Target, ABC-three component system middle component 6 from Coprobacillaceae: MILSNNSNPKNSLYFIGGIILTLMKKKEEYDYLELYTELRNNHNISFQLYNYVLDWLYLISAIKFDEKEGVIKCL

Starting binder, a nanobody of 115 residues: QVQLVESGGALVQPGGSLRLSCAASGFTLRLYGVRWYRQAPGKEREWVAGMFGAGVSISYEDSVKGRFTISRDDARNTVYLQMNSLKPEDTAVYYCNVPYEQEYWGQGTQVTVSS

Predicted complex (target, then binder):
């Protein structure tokens, strides 16, 4: 199995998704923009990629949105 | 430059309908959340409706549920708020809000419901 030096876009999606879920296990919910800011501080992630990852996490039922509060919640 | 422009506010009779528009420029709206807020004179701005996750997650404030509908036209890069069965209590300036890297707000559009 390839364990390093993989630039496949799917690996970036899974990698960023994993980081998000790990952060959310510690805090349970995150402000939508604050989570992006935290990720950007440690990873070279565009806002477009961030939103694609969030949509994916939503579609697999790993997170939900609170539209009123502008927060993302771990399921 | 990111910009949001609301339009469609008008004076309307109770029971009437209006469709508000929020046109976005400087980014592609399709991928981001959009929220509608309103502010009546002398009151705090209050949340009305929101659409997150590229339109897969939608919710409404209880007092407008069943009367208001949020929708999006990706070809026009525009979000709508369809307001039906309008009441005098719905009188307010309506704002759209998009959290694209930072919070962006439009200038607002005035809705007045009065006979």
């Amino acid at each position: 199995m390839i364990l390093s030096n993989n630039s496949n876009p799917k690996n970036s999606l899974y990698f960023i998704g994993g980081i998000i879920l790990t952060l959310m296990k510690k805090k349970e919910e995150y402000d939508y923009l604050e989570l992006y800011t935290e990720l950007r501080n440690n990873h070279n992630i565009s806002f477009q990629l961030y939103n694609y990852v969030l949509d994916w996490l939503y579609l697999i039922s790993a997170i939900k949105f609170d539209e009123k509060e502008g927060v993302i919640k771990c399921l | 430059q990111v910009q949001l422009v609301e339009s469609g506010g008008a004076l309307v009779q109770p029971g009437g309908s209006l469709r508000l528009s929020c046109a976005a420029s400087g980014f592609t709206l399709r991928l981001y959340g959009v929220r509608w807020y309103r502010q009546a004179p002398g009151k705090e701005r209050e949340w009305v409706a929101g659409m997150f996750g590229a339109g897969v997650s939608i919710s409404y404030e209880d007092s407008v549920k069943g009367r208001f509908t949020i929708s999006r036209d990706d070809a026009r890069n525009t979000v709508y708020l369809q307001m039906n069965s309008l009441k005098p209590e719905d009188t307010a300036v309506y704002y759209c809000n998009v959290p694209y890297e930072q919070e962006y707000w439009g200038q607002g559009t005035q809705v007045t419901v009065s006979s």

The site on the target comprised helical residues (Tyr32, Leu33, Tyr36, Phe47, Asn51, Tyr52, Leu54, Asp55, Tyr58, Leu59), strand residues Phe65 and Gly70, and the loop from Glu67 to Glu69. Numbering is sequential along each chain and follows no antibody scheme. All structures and binding effects here were predicted by computer and are not experimental results. Each mutant was compared with the template, the best design up to that point.

The first mutant carried p.Gly33His in CDR1, where glycine only grazed target Tyr32. It ranked about level with the template and was set aside. Histidine lay against target Glu67 and hydrogen-bonded to its backbone, but binder Phe52 lost Glu67 and binder Ser57 lost target Phe65, so gains and losses may have cancelled.

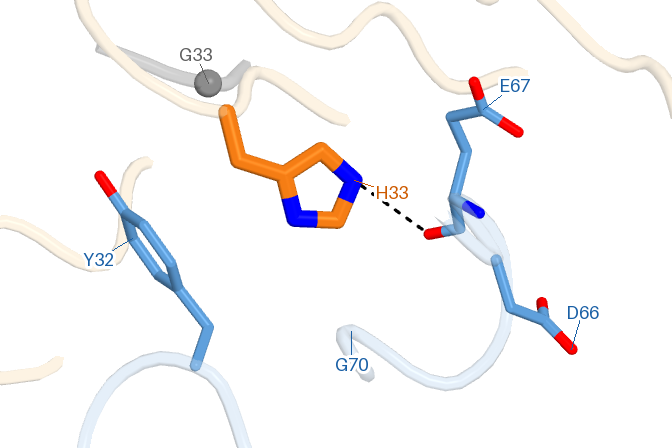
The p.Gly33His edit near target Tyr32, Glu67 and Gly70, with the old side chain gray, the new one orange and target residues blue. These views use one predicted model apiece and draw its polar contacts as dashes; a bond that most other predictions lack is treated as absent in the text.

The next mutant combined p.Phe52Val in CDR2 with p.Glu101Leu in CDR3. The phenylalanine had touched target Tyr32, Phe65 and Glu67, and the glutamate target Phe47. The pair underperformed in silico, and no reliable binding arrangement emerged. Removing a large ring may have left a gap, though the two edits could not be judged separately.

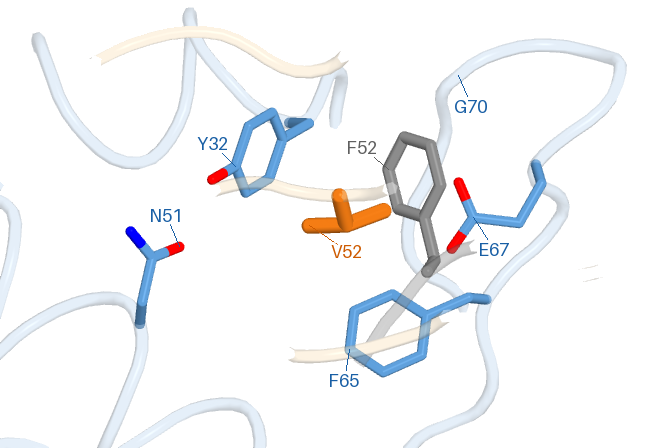
The p.Phe52Val edit near target Tyr32, Phe65 and Glu67.

In CDR1, p.Tyr32Leu replaced a ring that rested on target Phe47 and Asn51. This mutant was a better predicted binder and became the template. Leucine kept the Phe47 contact, while binder Tyr100 gained a hydrogen bond to target Gln48 and binder Glu101 reached target Tyr36. A smaller hydrophobic side chain probably let CDR3 settle against the target.

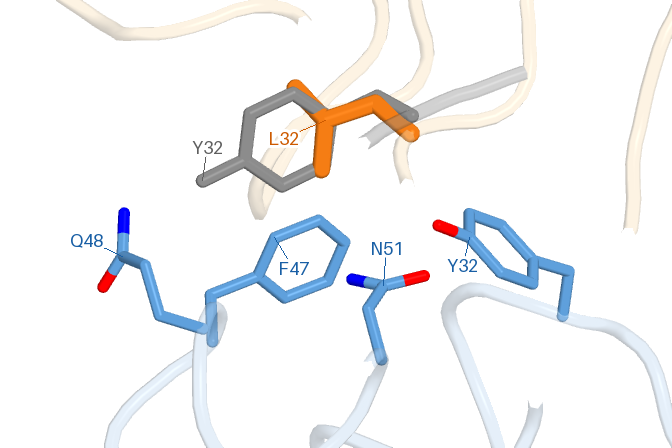
The p.Tyr32Leu edit beside target Phe47, Gln48 and Asn51.

The edit p.Leu29Ser changed a CDR1 residue with no lasting target contact. The mutant ranked far worse and could not be placed on the target with confidence. Interface contacts did not explain this, but leucine may have anchored the loop in the nanobody's core, a job that small, polar serine would do poorly.

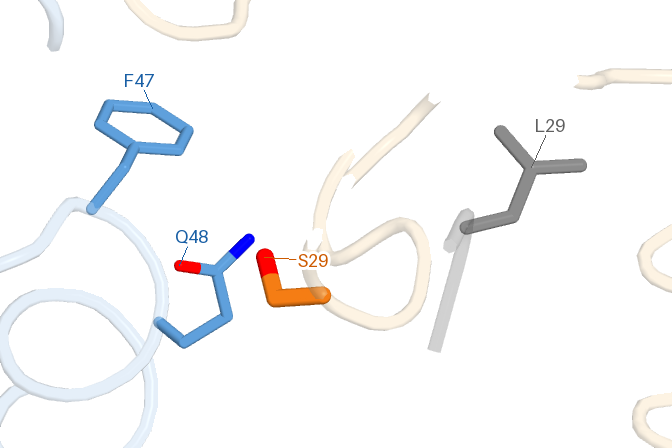
The p.Leu29Ser edit, overlaid on the earlier design's pose, with target Phe47 and Gln48.

With p.Gly33Phe, an aromatic ring replaced the glycine that skimmed target Tyr32. The mutant outperformed the template in silico and took its place. Phenylalanine packed against target Tyr32, Phe65, Glu67 and Gly70, and binder Phe52 exchanged target Glu67 for Asp55. The ring apparently filled a partly aromatic hollow that glycine left empty and that the smaller, more polar histidine had not exploited.

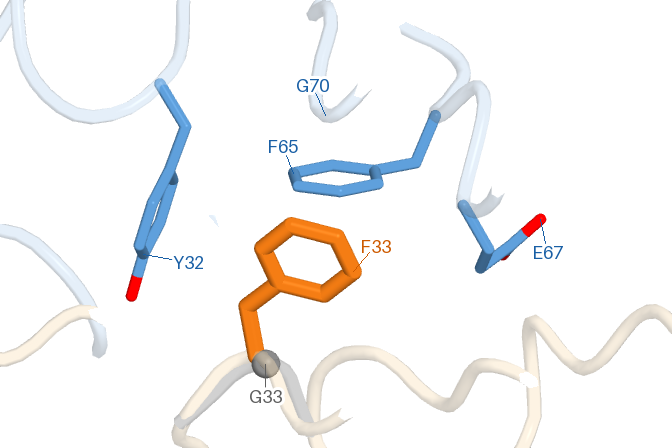
The p.Gly33Phe edit among target Tyr32, Phe65, Glu67 and Gly70.

In CDR3, p.Glu103Asp shortened a side chain that lay on target Leu33. The ranking hardly moved, so the template stayed. Aspartate only brushed Leu33, while binder Phe33 gained a backbone hydrogen bond to target Tyr32. Either the Leu33 contact mattered little or the new bond compensated.

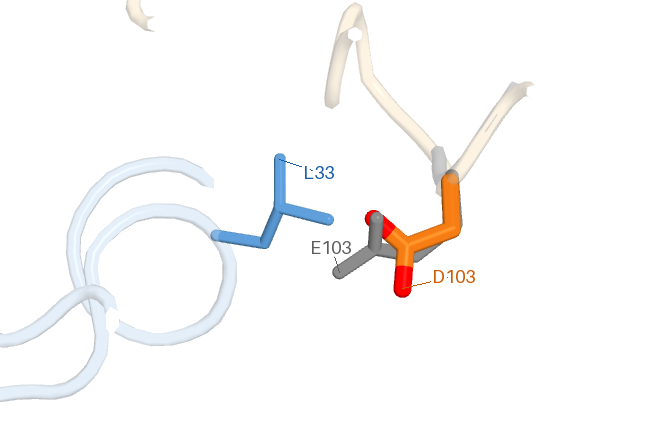
The p.Glu103Asp edit next to target Leu33.

The CDR2 edit p.Gly50Lys put a long, positive side chain where glycine had scarcely met target Glu67. The result was a much poorer predicted binder, with no dependable pose. Although a nearby glutamate might seem to invite lysine, there was probably no room for it.

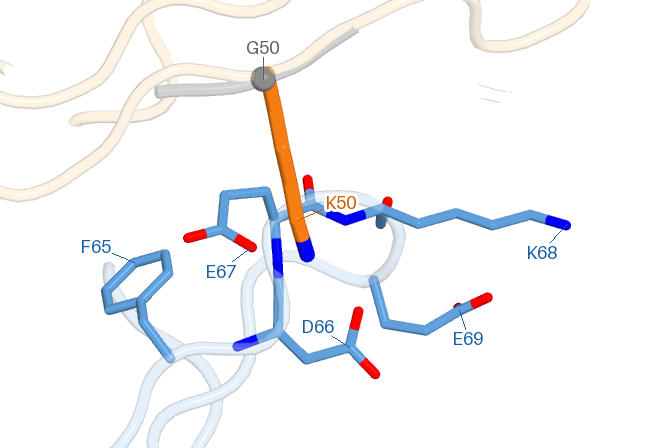
The p.Gly50Lys edit, overlaid on the earlier design's pose, with target Phe65 through Glu69.

Next, p.Leu32Lys replaced the binder leucine, which now touched target Phe47 and Asn51. This mutant underperformed badly in silico. Lysine still reached Phe47 but not Asn51, binder Phe33 lost target Phe65, and binder Tyr100 lost its bond to target Gln48. A charge was probably costly against this aromatic surface, where compact, nonpolar leucine had also beaten tyrosine.

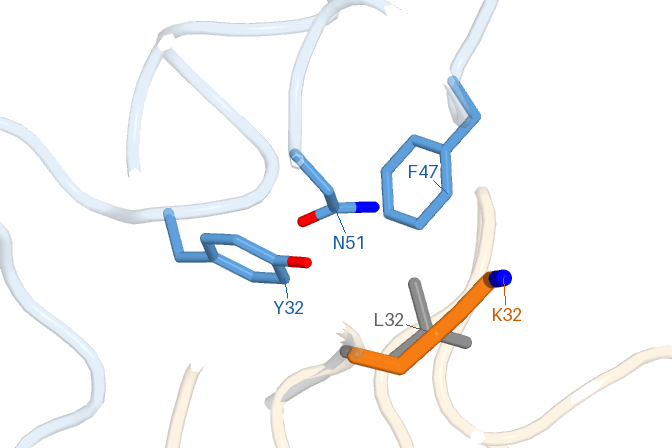
The p.Leu32Lys edit beside target Tyr32, Phe47 and Asn51.

The edit p.Leu31Ile swapped isomers at a CDR1 position resting on target Tyr52. Predicted binding was essentially unchanged, and leucine was retained. Isoleucine touched target Asn51 and Asp55 as well as Tyr52, but the bond from binder Tyr100 to target Gln48 disappeared. Either aliphatic shape seemed to serve, and broader contact brought no evident benefit.

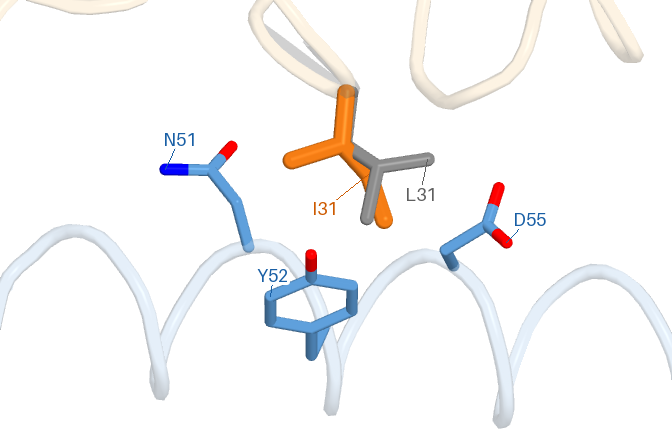
The p.Leu31Ile edit against target Asn51, Tyr52 and Asp55.

With p.Phe33Ile, a branched side chain replaced the binder ring lying among target Tyr32, Phe65, Glu67 and Gly70. The mutant ranked worse. Isoleucine kept only Tyr32 and Phe65. Binder Arg35 gained a hydrogen bond to the target Glu67 backbone, but binder Trp47 lost Glu67 and binder Tyr100 lost target Gln48. Hydrophobicity alone seemed insufficient without the reach of a flat ring.

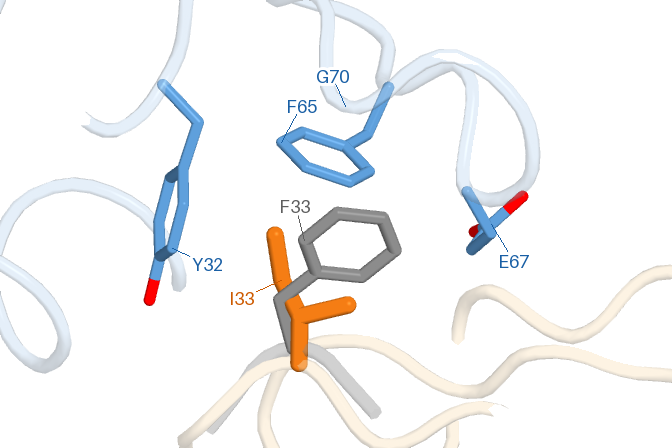
The p.Phe33Ile edit among target Tyr32, Phe65, Glu67 and Gly70.

Another mutant paired p.Val34Ala in CDR1 with p.Ala54Ser in CDR2. The valine had no persistent target contact, and the alanine hydrogen-bonded through its backbone to target Asp55. Together the edits ranked better, and both entered the template. Binder Ala34 likewise made no steady contact, whereas Ser54 kept the backbone bond and added a side-chain bond to Asp55. A hydroxyl suits a carboxylate and offered a plausible explanation, but neither edit was tested alone.

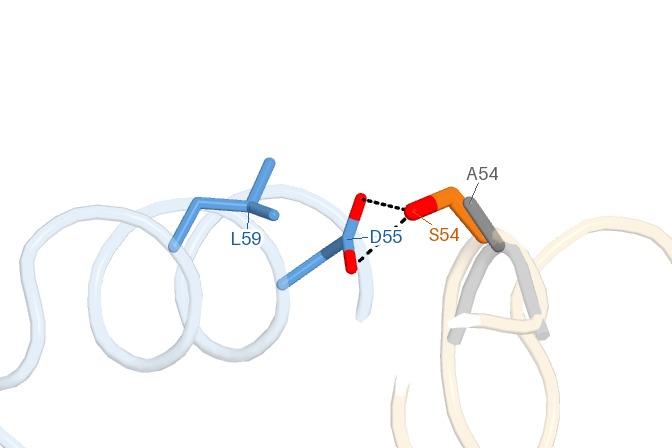
The p.Ala54Ser edit near target Asp55 and Leu59.

Then p.Ser54Thr added a methyl group to the binder serine that held target Asp55 by backbone and side chain. This gave a poorer predicted binder. Only the backbone bond survived, perhaps because branching turned the hydroxyl away. That supported a role for the serine's bond without excluding one for binder Ala34.

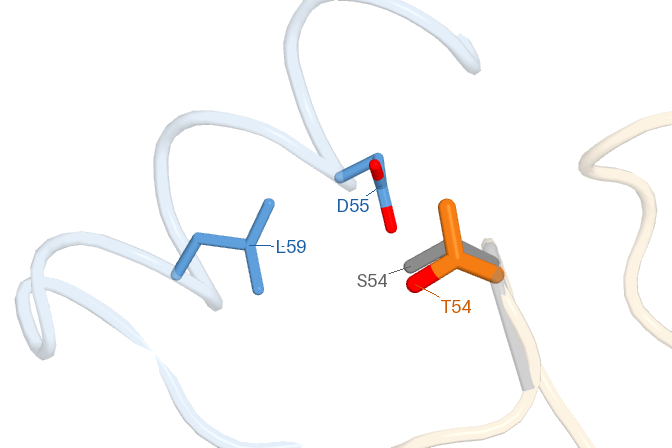
The p.Ser54Thr edit near target Asp55 and Leu59.

The edits p.Val56Arg in CDR2 and p.Tyr100Asp in CDR3 put charges at positions that packed against target Tyr58 and Phe47, respectively. The mutant ranked far below the template. Arginine made only glancing contact with Tyr58, aspartate stayed on Phe47, and binder Phe52 lost target Asp55. Both aromatic patches may have preferred uncharged partners, but either edit could have caused the drop.

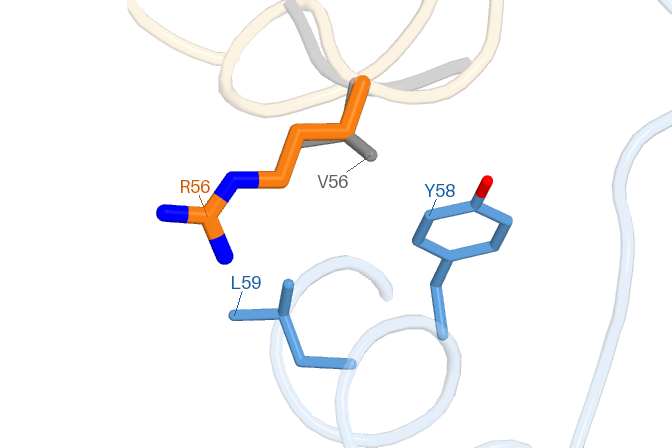
The p.Val56Arg edit near target Tyr58 and Leu59.

Two binder rings were replaced in p.Phe33Ser with p.Tyr100Pro. Phe33 had contacted target Tyr32, Phe65, Glu67 and Gly70, with a backbone hydrogen bond to Tyr32, and Tyr100 had rested on target Phe47. The mutant underperformed by a wide margin in silico, and its placement was uncertain. Serine may have emptied the hollow and proline may have distorted CDR3, in unknown proportions.

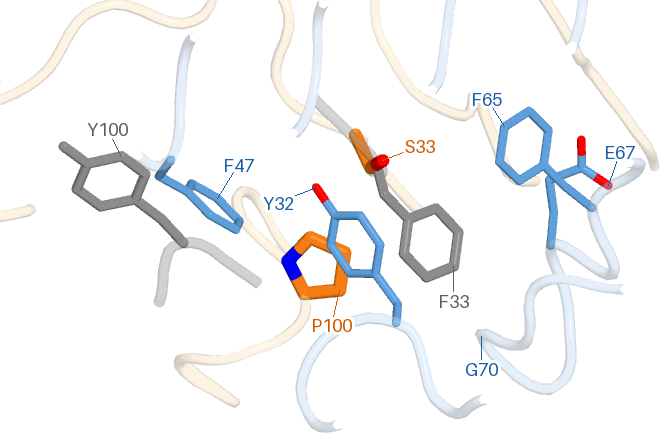
The p.Phe33Ser and p.Tyr100Pro edits with target Tyr32, Phe47, Phe65 and Glu67.

The edit p.Phe52Tyr added a hydroxyl to the CDR2 ring, which by now sat against target Leu54, Asp55 and Phe65. It made a far poorer predicted binder. Tyrosine touched target Tyr32 and Phe65 instead, and binder Glu101 lost target Tyr36. The hydroxyl probably did not fit this snug, largely nonpolar spot and displaced the ring.

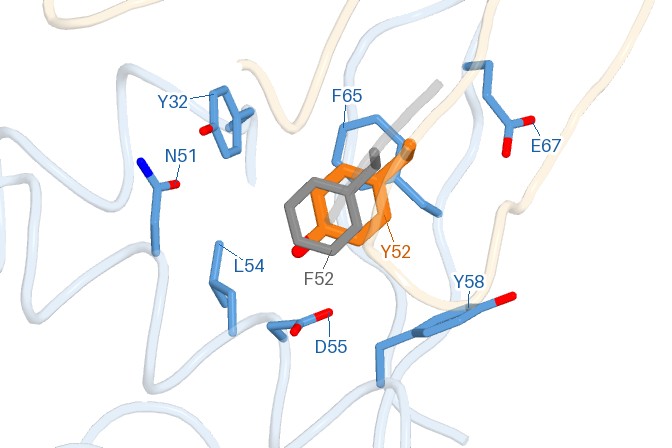
The p.Phe52Tyr edit among target Tyr32, Leu54, Asp55 and Phe65.

In CDR3, p.Tyr100Met put a flexible chain in place of the ring on target Phe47. This mutant ranked worse. Methionine still met Phe47, but binder Glu101 lost that residue, binder Glu103 lost target Leu33, and binder Phe52 lost target Asp55. The rigid ring may have helped position its neighbors, consistent with the double mutants that lacked it.

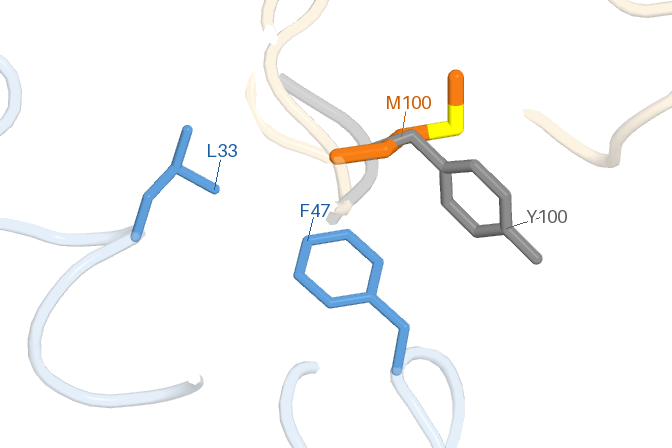
The p.Tyr100Met edit near target Leu33 and Phe47.

The best design overall carried p.Tyr32Leu, p.Gly33Phe, p.Val34Ala and p.Ala54Ser. It ranked far better than the starting nanobody, and its interface was predicted with confidence.

Final sequence: QVQLVESGGALVQPGGSLRLSCAASGFTLRLLFARWYRQAPGKEREWVAGMFGSGVSISYEDSVKGRFTISRDDARNTVYLQMNSLKPEDTAVYYCNVPYEQEYWGQGTQVTVSS

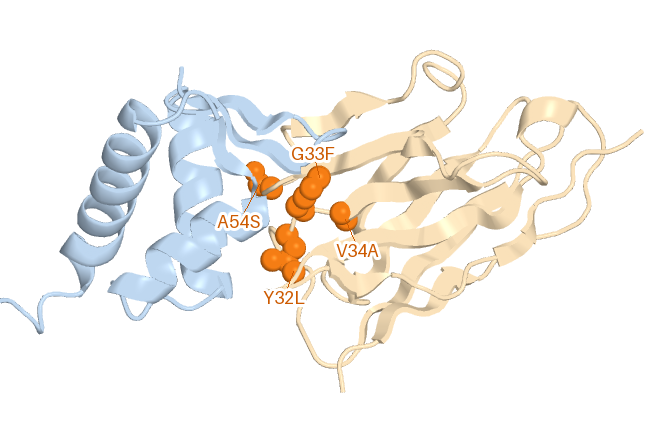
The final complex, with the target pale blue, the binder pale orange and side chains that differ from the start as orange spheres.

For this target, the predictions favored close packing on aromatic surfaces, supported by hydrogen bonds to acidic residues. On the binder, that meant Phe33 in the hollow by target Tyr32 and Phe65, Phe52 against target Leu54, Asp55 and Phe65, and compact Leu32 with aromatic Tyr100 on target Phe47. Small, unbranched Ser54, introduced alongside Ala34, suited target Asp55. Binder Val56 covered target Tyr58, while Ser57 and Ser59, never varied, hydrogen-bonded to target Glu67. Binder position 31 accepted leucine or isoleucine, and position 103 either acid.

The predictions argued against lysine at binder positions 32 and 50, serine in place of Leu29, a hydroxyl on Phe52, threonine at 54, and nonaromatic replacements for Phe33 or Tyr100. Charges at 56 and 100 were also disfavored, though tested only together.